Recognition of a charged sheet by an antibody Fv

The site on this bacterial Fe-S oxidoreductase posed a problem of mixed chemistry. Its strands displayed arginines and acidic residues among threonines and aliphatic side chains, so a binder had to cover nonpolar surface while accommodating charges of both signs.

Target sequence: MQLGTRWSVGATAPEAVPPAVRVAIASEEQILRDQQVDTTAWRWTLTWLERRPVVELDDGTTIRQHADGSISLTRPDPDDD

Starting Fv: VH: QVQLQESGPGLVKPSETLSLTCTVSGFSVSDYLLHWVRQAPGKGLEWLGVIDGDGNTNYNTPFTSRLTISVDTSKNQFSLKLSSVTAADTAVYYCARSNARYLSHWGQGTLVTVSS VL: EIVLTQSPDFQSVTPKEKVTITCRASQSVDKDLHWYQQKPDQSPKLLIKHASILQSGIPSRFSGSGSGTDFTLTINSLEAEDAATYYCQQTYSSPWTFGQGTKLEIK

Folding the sequences together gives this model.
Amino acid sequence: MQLGTRWSVGATAPEAVPPAVRVAIASEEQILRDQQVDTTAWRWTLTWLERRPVVELDDGTTIRQHADGSISLTRPDPDDD
Amino acid sequence: QVQLQESGPGLVKPSETLSLTCTVSGFSVSDYLLHWVRQAPGKGLEWLGVIDGDGNTNYNTPFTSRLTISVDTSKNQFSLKLSSVTAADTAVYYCARSNARYLSHWGQGTLVTVSS
Amino acid sequence: EIVLTQSPDFQSVTPKEKVTITCRASQSVDKDLHWYQQKPDQSPKLLIKHASILQSGIPSRFSGSGSGTDFTLTINSLEAEDAATYYCQQTYSSPWTFGQGTKLEIK
């Protein structure tokens, strides 16, 4: 498991982030802005399992790229609490 | 409701293979990172390894020759096999889920005793 | 491998008091340090993620601080139900490792 970096919401994601994942990050950040969520203290975290990126926001929202190149996003489950 | 449950034999003979299954509900194994962690009686926690829904793995270094973690997305399960066990492998085994970097949900654990 | 050393190993504490547990990493783990609570005969439960972010559903008397090598878990006003063993965990580099644990006992 290889670790990437952390960066603030609104900051430019690391260059290593694949293009499709970068697009998904930007889309999620736009949703947060439209909902007026306070993300001042939140960061994204990039983790690599072999060559697969996993990107997580501090609220638990997760963006993954699968072997076929497709992107999935999961949000915190209401039942996690 | 998110739930993880370990199952498998509670007693394994030395030199044999320890085999456990984690059955999950409330989420798909394809969407998360899936871990095995163990705890010897009266001792601390030891991370064994991780698998994703595509079958990519990373193992803790001492276990790389003996440990296999597998995932079955059609059954919503993942599994552990630890070969050539000794008394030192006696522990409570936990399965756990992470989004990325912390273990947010754990199974209740199952004790496996290695005894001759 | 990154070694996490917790202090103290054991502490007996009076209810309502402030409790501080420390975790020291053998090298920097940035903020990839998490805290778990384990009560007897139970699985671990996540308390604090990324050094200082309280997990949903965890009482606000728990807090965490630190970055790099030195981290602190604080219980601001100890309750009887907080008797447990507490573990720190780093996920900065593989293999992921845990501290040896700190057992809290209520006087």

Residues are numbered sequentially along each chain, not by an antibody convention. All structures and effects on binding were computed, and are plausible estimates rather than measurements.

The first mutant, heavy N58L/Y102R with light H50D/W96F, was predicted to bind less tightly than the starting design. Heavy N58 and light W96 had held target M1, while heavy Y102 had hydrogen-bonded to target E56 and light H50 to target R6. The mutant could not be placed reliably, and no single swap could be blamed.

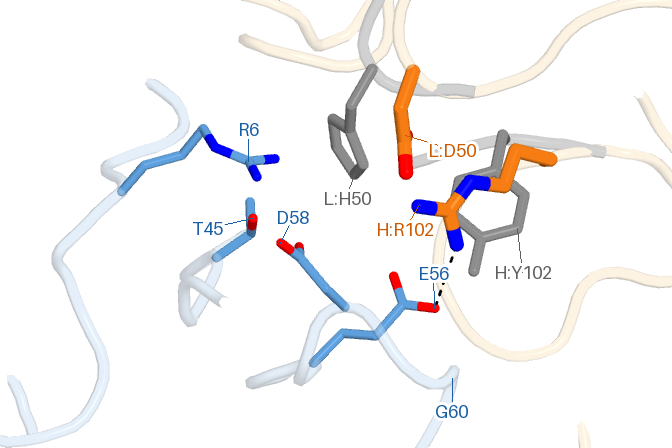
Light H50D and heavy Y102R near target R6 and E56, with old side chains in gray, new ones in orange and target residues in blue. Here and below, any dashes link polar atoms that lie close in one sampled model; the discussion ignores those that don't recur across predictions.

Light D32F was expected to bind far more avidly than the start, and became the best design so far. The aspartate in CDR-L1 had only grazed target R6, whereas the phenylalanine lay against both R6 and T45. A flat ring probably suited the face of the arginine and the methyl group of the threonine.

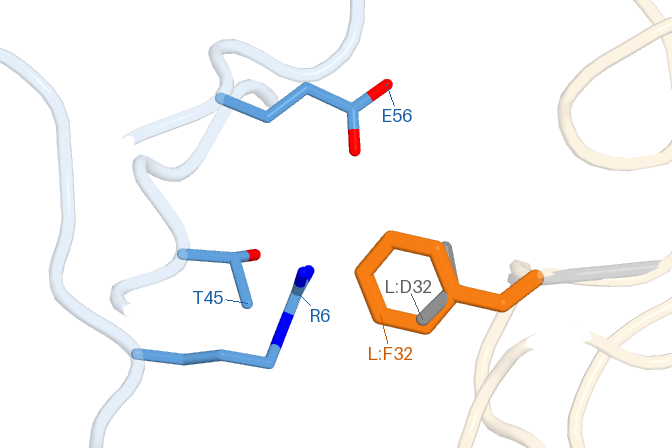
Light D32F near target R6, T45 and E56, with the old binder laid onto the new pose.

Light F32W was predicted to leave the Fv less able to bind. The indole kept target T45 and reached L3 but gave up R6, which also lost its salt bridge to light D30. The larger ring apparently fitted less well beside the arginine.

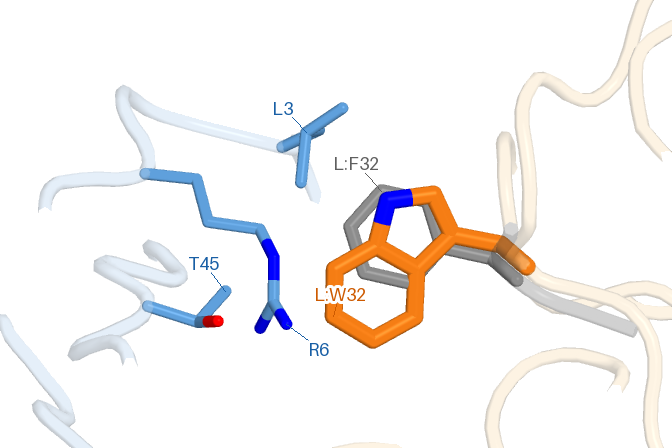
Light F32W near target L3, R6 and T45.

With heavy N58D, modelled association was favored over the best design so far, and the swap was kept. Both side chains at this CDR-H2 position hydrogen-bonded to the backbone of target M1, so the contacts alone did not explain the gain. A carboxylate may have better complemented the target's amino terminus.

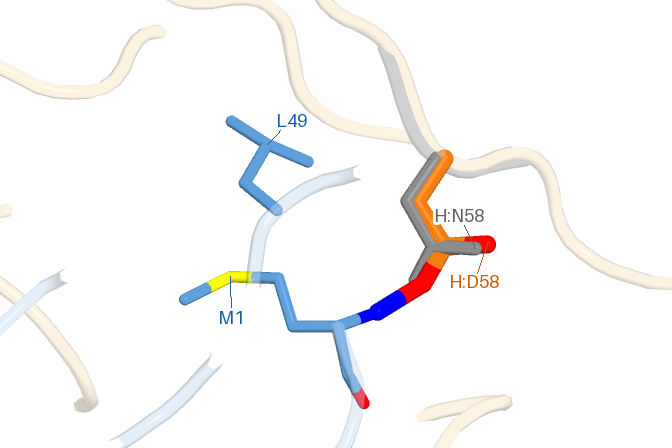
Heavy N58D near target M1 and L49.

Light S94K gave a complex computed to be less tight. Serine and lysine alike made only glancing contact from CDR-L3 to target M1, leaving no clear structural reason for the loss.

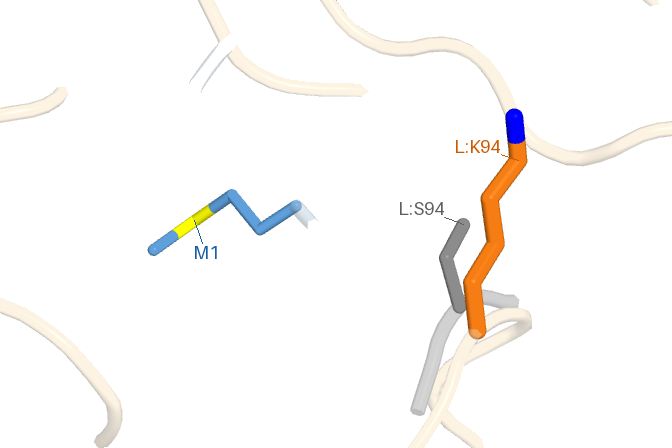
Light S94K near target M1.

Heavy Y32E/N56H/T57Y was expected to bind far less avidly. Heavy Y32 had rested on target T74, heavy N56 on target L49 and E50, and the backbone of heavy T57 had hydrogen-bonded to that same glutamate. No dependable arrangement emerged for the mutant, perhaps because two loops were disturbed together.

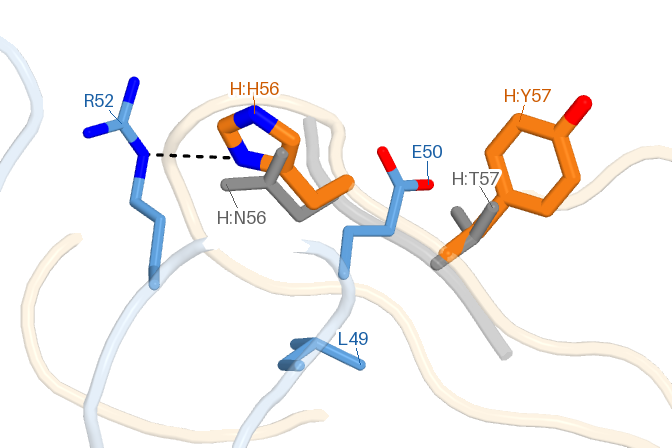
Heavy N56H/T57Y near target L49, E50 and R52.

Heavy Y32W was predicted to make a poorer binder. Either ring met target T74, but with tryptophan, heavy R101, heavy Y102 and light H50 no longer lay against target E56, G60 and D58, respectively. Extra bulk in CDR-H1 may have unsettled the fit more than new contacts elsewhere could repay.

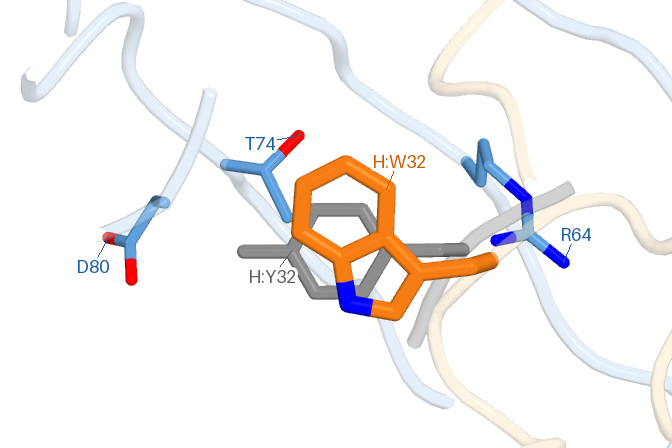
Heavy Y32W near target R64, T74 and D80.

For heavy D54S/A100T/R101V, computed association was strongly disfavored. Serine exchanged the aspartate's hold on target A67 for a hydrogen bond to R52. In CDR-H3, threonine bonded to target E56 and pressed against T47 and V54, while valine covered target T45 and T47 without the arginine's hydrogen bond. The light chain lost a salt bridge to target R6 and its phenylalanine's contact with T45, which may have outweighed the local gains.

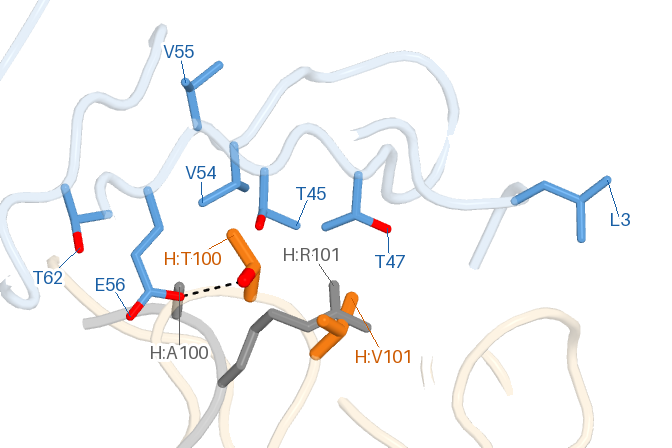
Heavy A100T/R101V near target T45, T47, V54 and E56.

Heavy L33F/D58E/R101V was modelled as binding less tightly. Phenylalanine traded target R64 for L49 and V54, glutamate preserved the bond to target M1, and valine touched only target T47. Contacts with target A67 and E50 also lapsed, suggesting a less favorable seating of the heavy chain, though no swap was isolated as the cause.

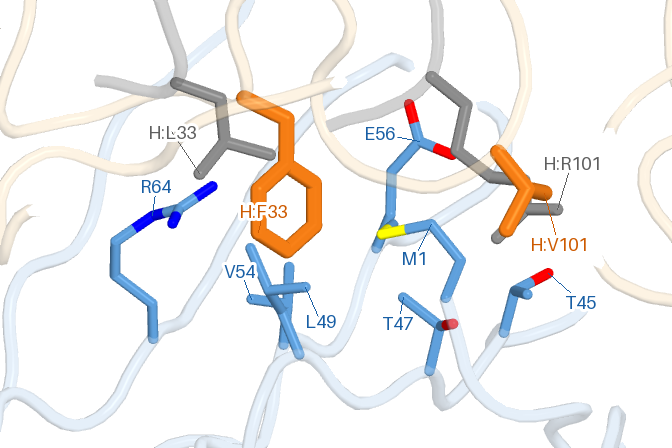
Heavy L33F/R101V near target M1, T47, L49, V54 and R64.

Heavy Y102F with light K49R/S56G was expected to bind more avidly, and all three swaps were carried forward. The framework arginine kept the lysine's hydrogen bond to the backbone of target D59, and added contact with P76 and a salt bridge to D77. Phenylalanine stayed against target G60, while glycine surrendered the serine's hold on target P78. The arginine's reach was a plausible, unproven source of the gain.

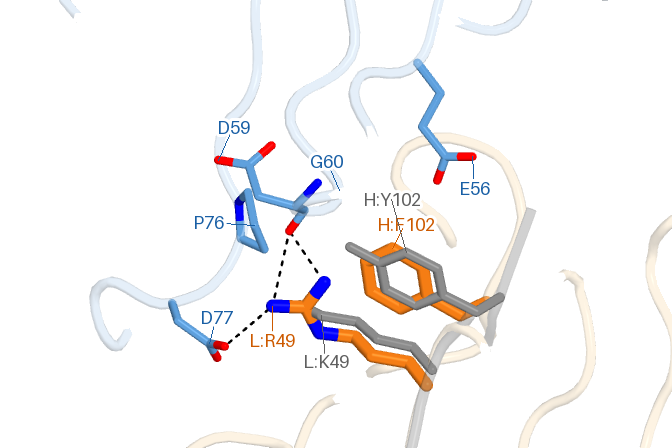
Light K49R and heavy Y102F near target D59, G60, P76 and D77.

Heavy L33F with light K31D/R49K/G56S was predicted to leave the Fv much less able to bind. Light position 31 exchanged a salt bridge with target D58 for bridges with R6 and R43, and the serine found no steady partner. The lysine lacked the arginine's contacts with target P76 and D77, the phenylalanine added target L49, and the Fv shifted. Losing the arginine or crowding the sheet may have overridden the new ion pairs.

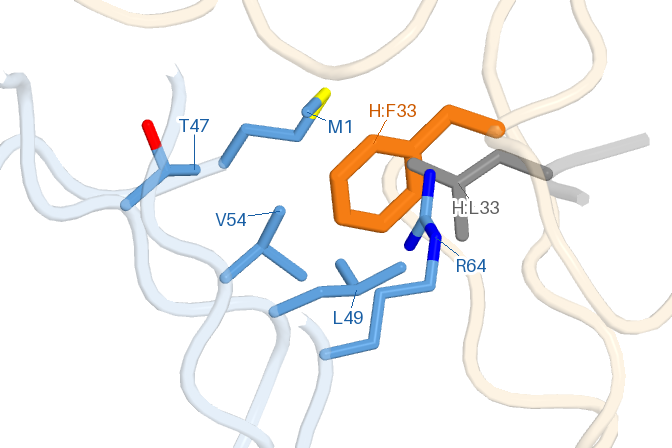
Heavy L33F near target M1, L49, V54 and R64.

For heavy R101V/F102Y with light K31D/G56S, modelled association was favored, making this the best design so far. The Fv shifted here too, and the aspartate again paired with target R6 and R43. Valine covered target T45 and T47, and target E56, deprived of its arginine partner, took hydrogen bonds from heavy Y102 and N99. The serine merely brushed target D81. Heavy R101V and light K31D had each appeared in losing mutants, so their value probably depended on the accompanying residues.

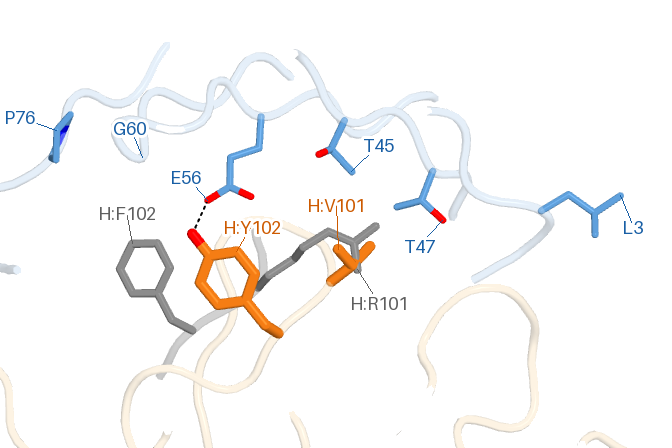
Heavy R101V/F102Y near target T45, T47, E56 and G60.

Heavy T57I was computed to bind about as tightly as the best design so far, and was not retained. This position bonded to target E50 through its backbone, which presumably made the side chain less important.

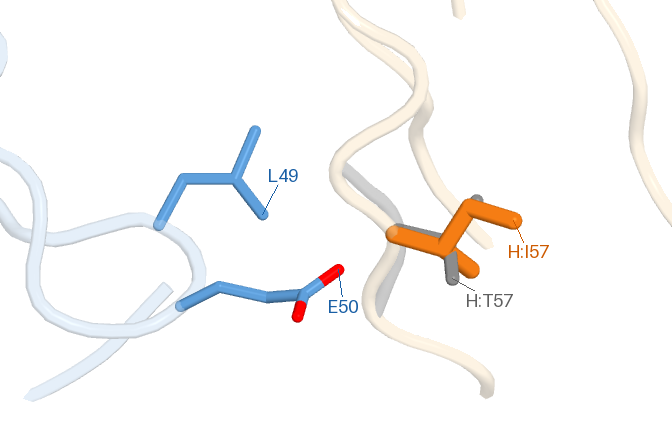
Heavy T57I near target L49 and E50.

Heavy N99H/A100R with light W96V was expected to bind far less avidly. The asparagine had hydrogen-bonded to target E56 and G60, the alanine had sat lightly by target M1, V54 and E56, and the tryptophan had covered M1. The mutant's placement was uncertain, but crowding in CDR-H3 and poorer cover for the methionine were both possible causes.

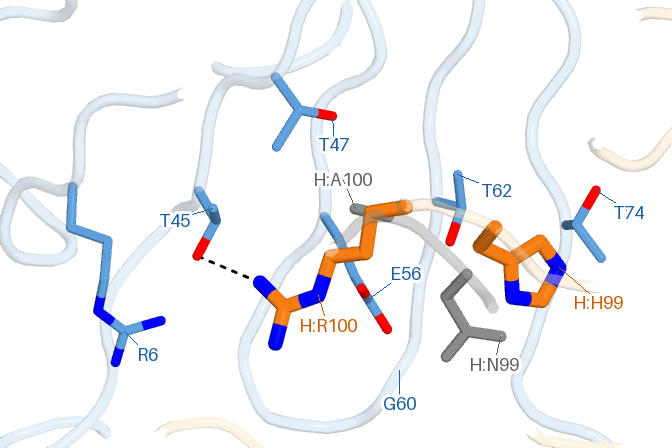
Heavy N99H/A100R near target T47, E56, G60 and T62.

Heavy L33F/A100I with light R49K/Q55H was predicted to make a much poorer binder. Isoleucine spread across target T45 to T47 and V54 to E56, and phenylalanine added target L49 and R64. However, heavy V101 left target T45, light position 49 lost its bond to the backbone of target D58, and the histidine found no lasting partner. The added contact may have reflected crowding more than fit.

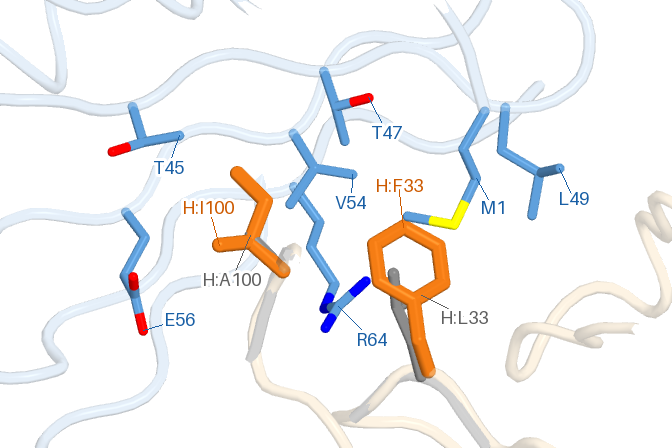
Heavy L33F/A100I near target T45, T47, L49, V54 and E56.

For heavy L33M/V101T with light R49H/Y92V, computed association was strongly disfavored. Methionine added target L49, but threonine lost target T45, and histidine met target D58 without a hydrogen bond. Valine kept a backbone bond to target G4 while losing the one to L3 and the tyrosine's cover of both residues. Several losses probably accumulated.

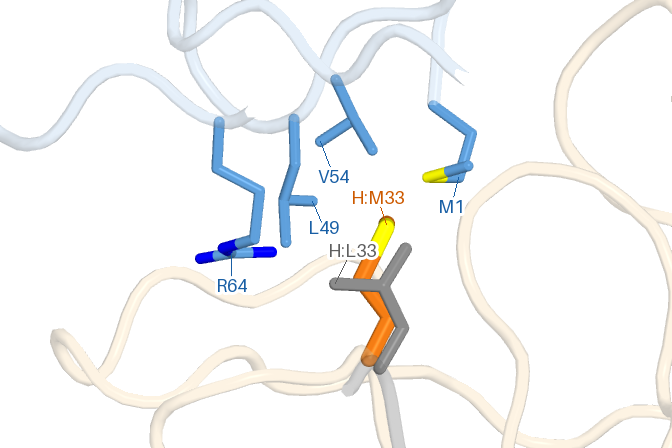
Heavy L33M near target M1, L49, V54 and R64.

The best design overall differed from the start by heavy N58D/R101V and light K31D/D32F/K49R. It was predicted to bind far better than the start, through a confidently modelled interface.

Final Fv: VH: QVQLQESGPGLVKPSETLSLTCTVSGFSVSDYLLHWVRQAPGKGLEWLGVIDGDGNTDYNTPFTSRLTISVDTSKNQFSLKLSSVTAADTAVYYCARSNAVYLSHWGQGTLVTVSS VL: EIVLTQSPDFQSVTPKEKVTITCRASQSVDDFLHWYQQKPDQSPKLLIRHASILQSGIPSRFSGSGSGTDFTLTINSLEAEDAATYYCQQTYSSPWTFGQGTKLEIK

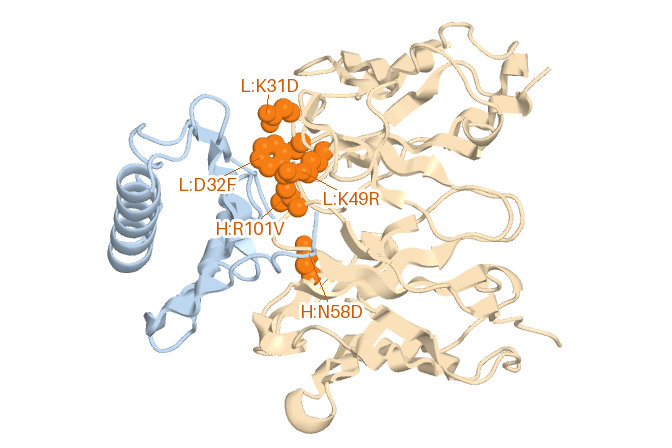
The whole final complex, with the target in pale blue, the binder in pale orange and side chains that differ from the start as orange spheres.

The predictions favored phenylalanine at light 32, against target R6 and T45, and aspartate at heavy 58, beside target M1, each supported by a single swap. In combination, they favored an acid at light 31 for target R6 and R43, arginine at light 49 near the target's acidic residues, and a compact nonpolar side chain at heavy 101 over target T45 and T47, with heavy N99 and Y102 donating hydrogen bonds to target E56. Aromatic light Y92 and W96 covered the target's first residues.

They disfavored tryptophan at position 32 of either chain and lysine at light 94. Enlarging heavy L33 or A100 also accompanied predicted losses every time, although neither was changed alone. On this sheet, matched size and well-placed charge appeared to count for more than added contact.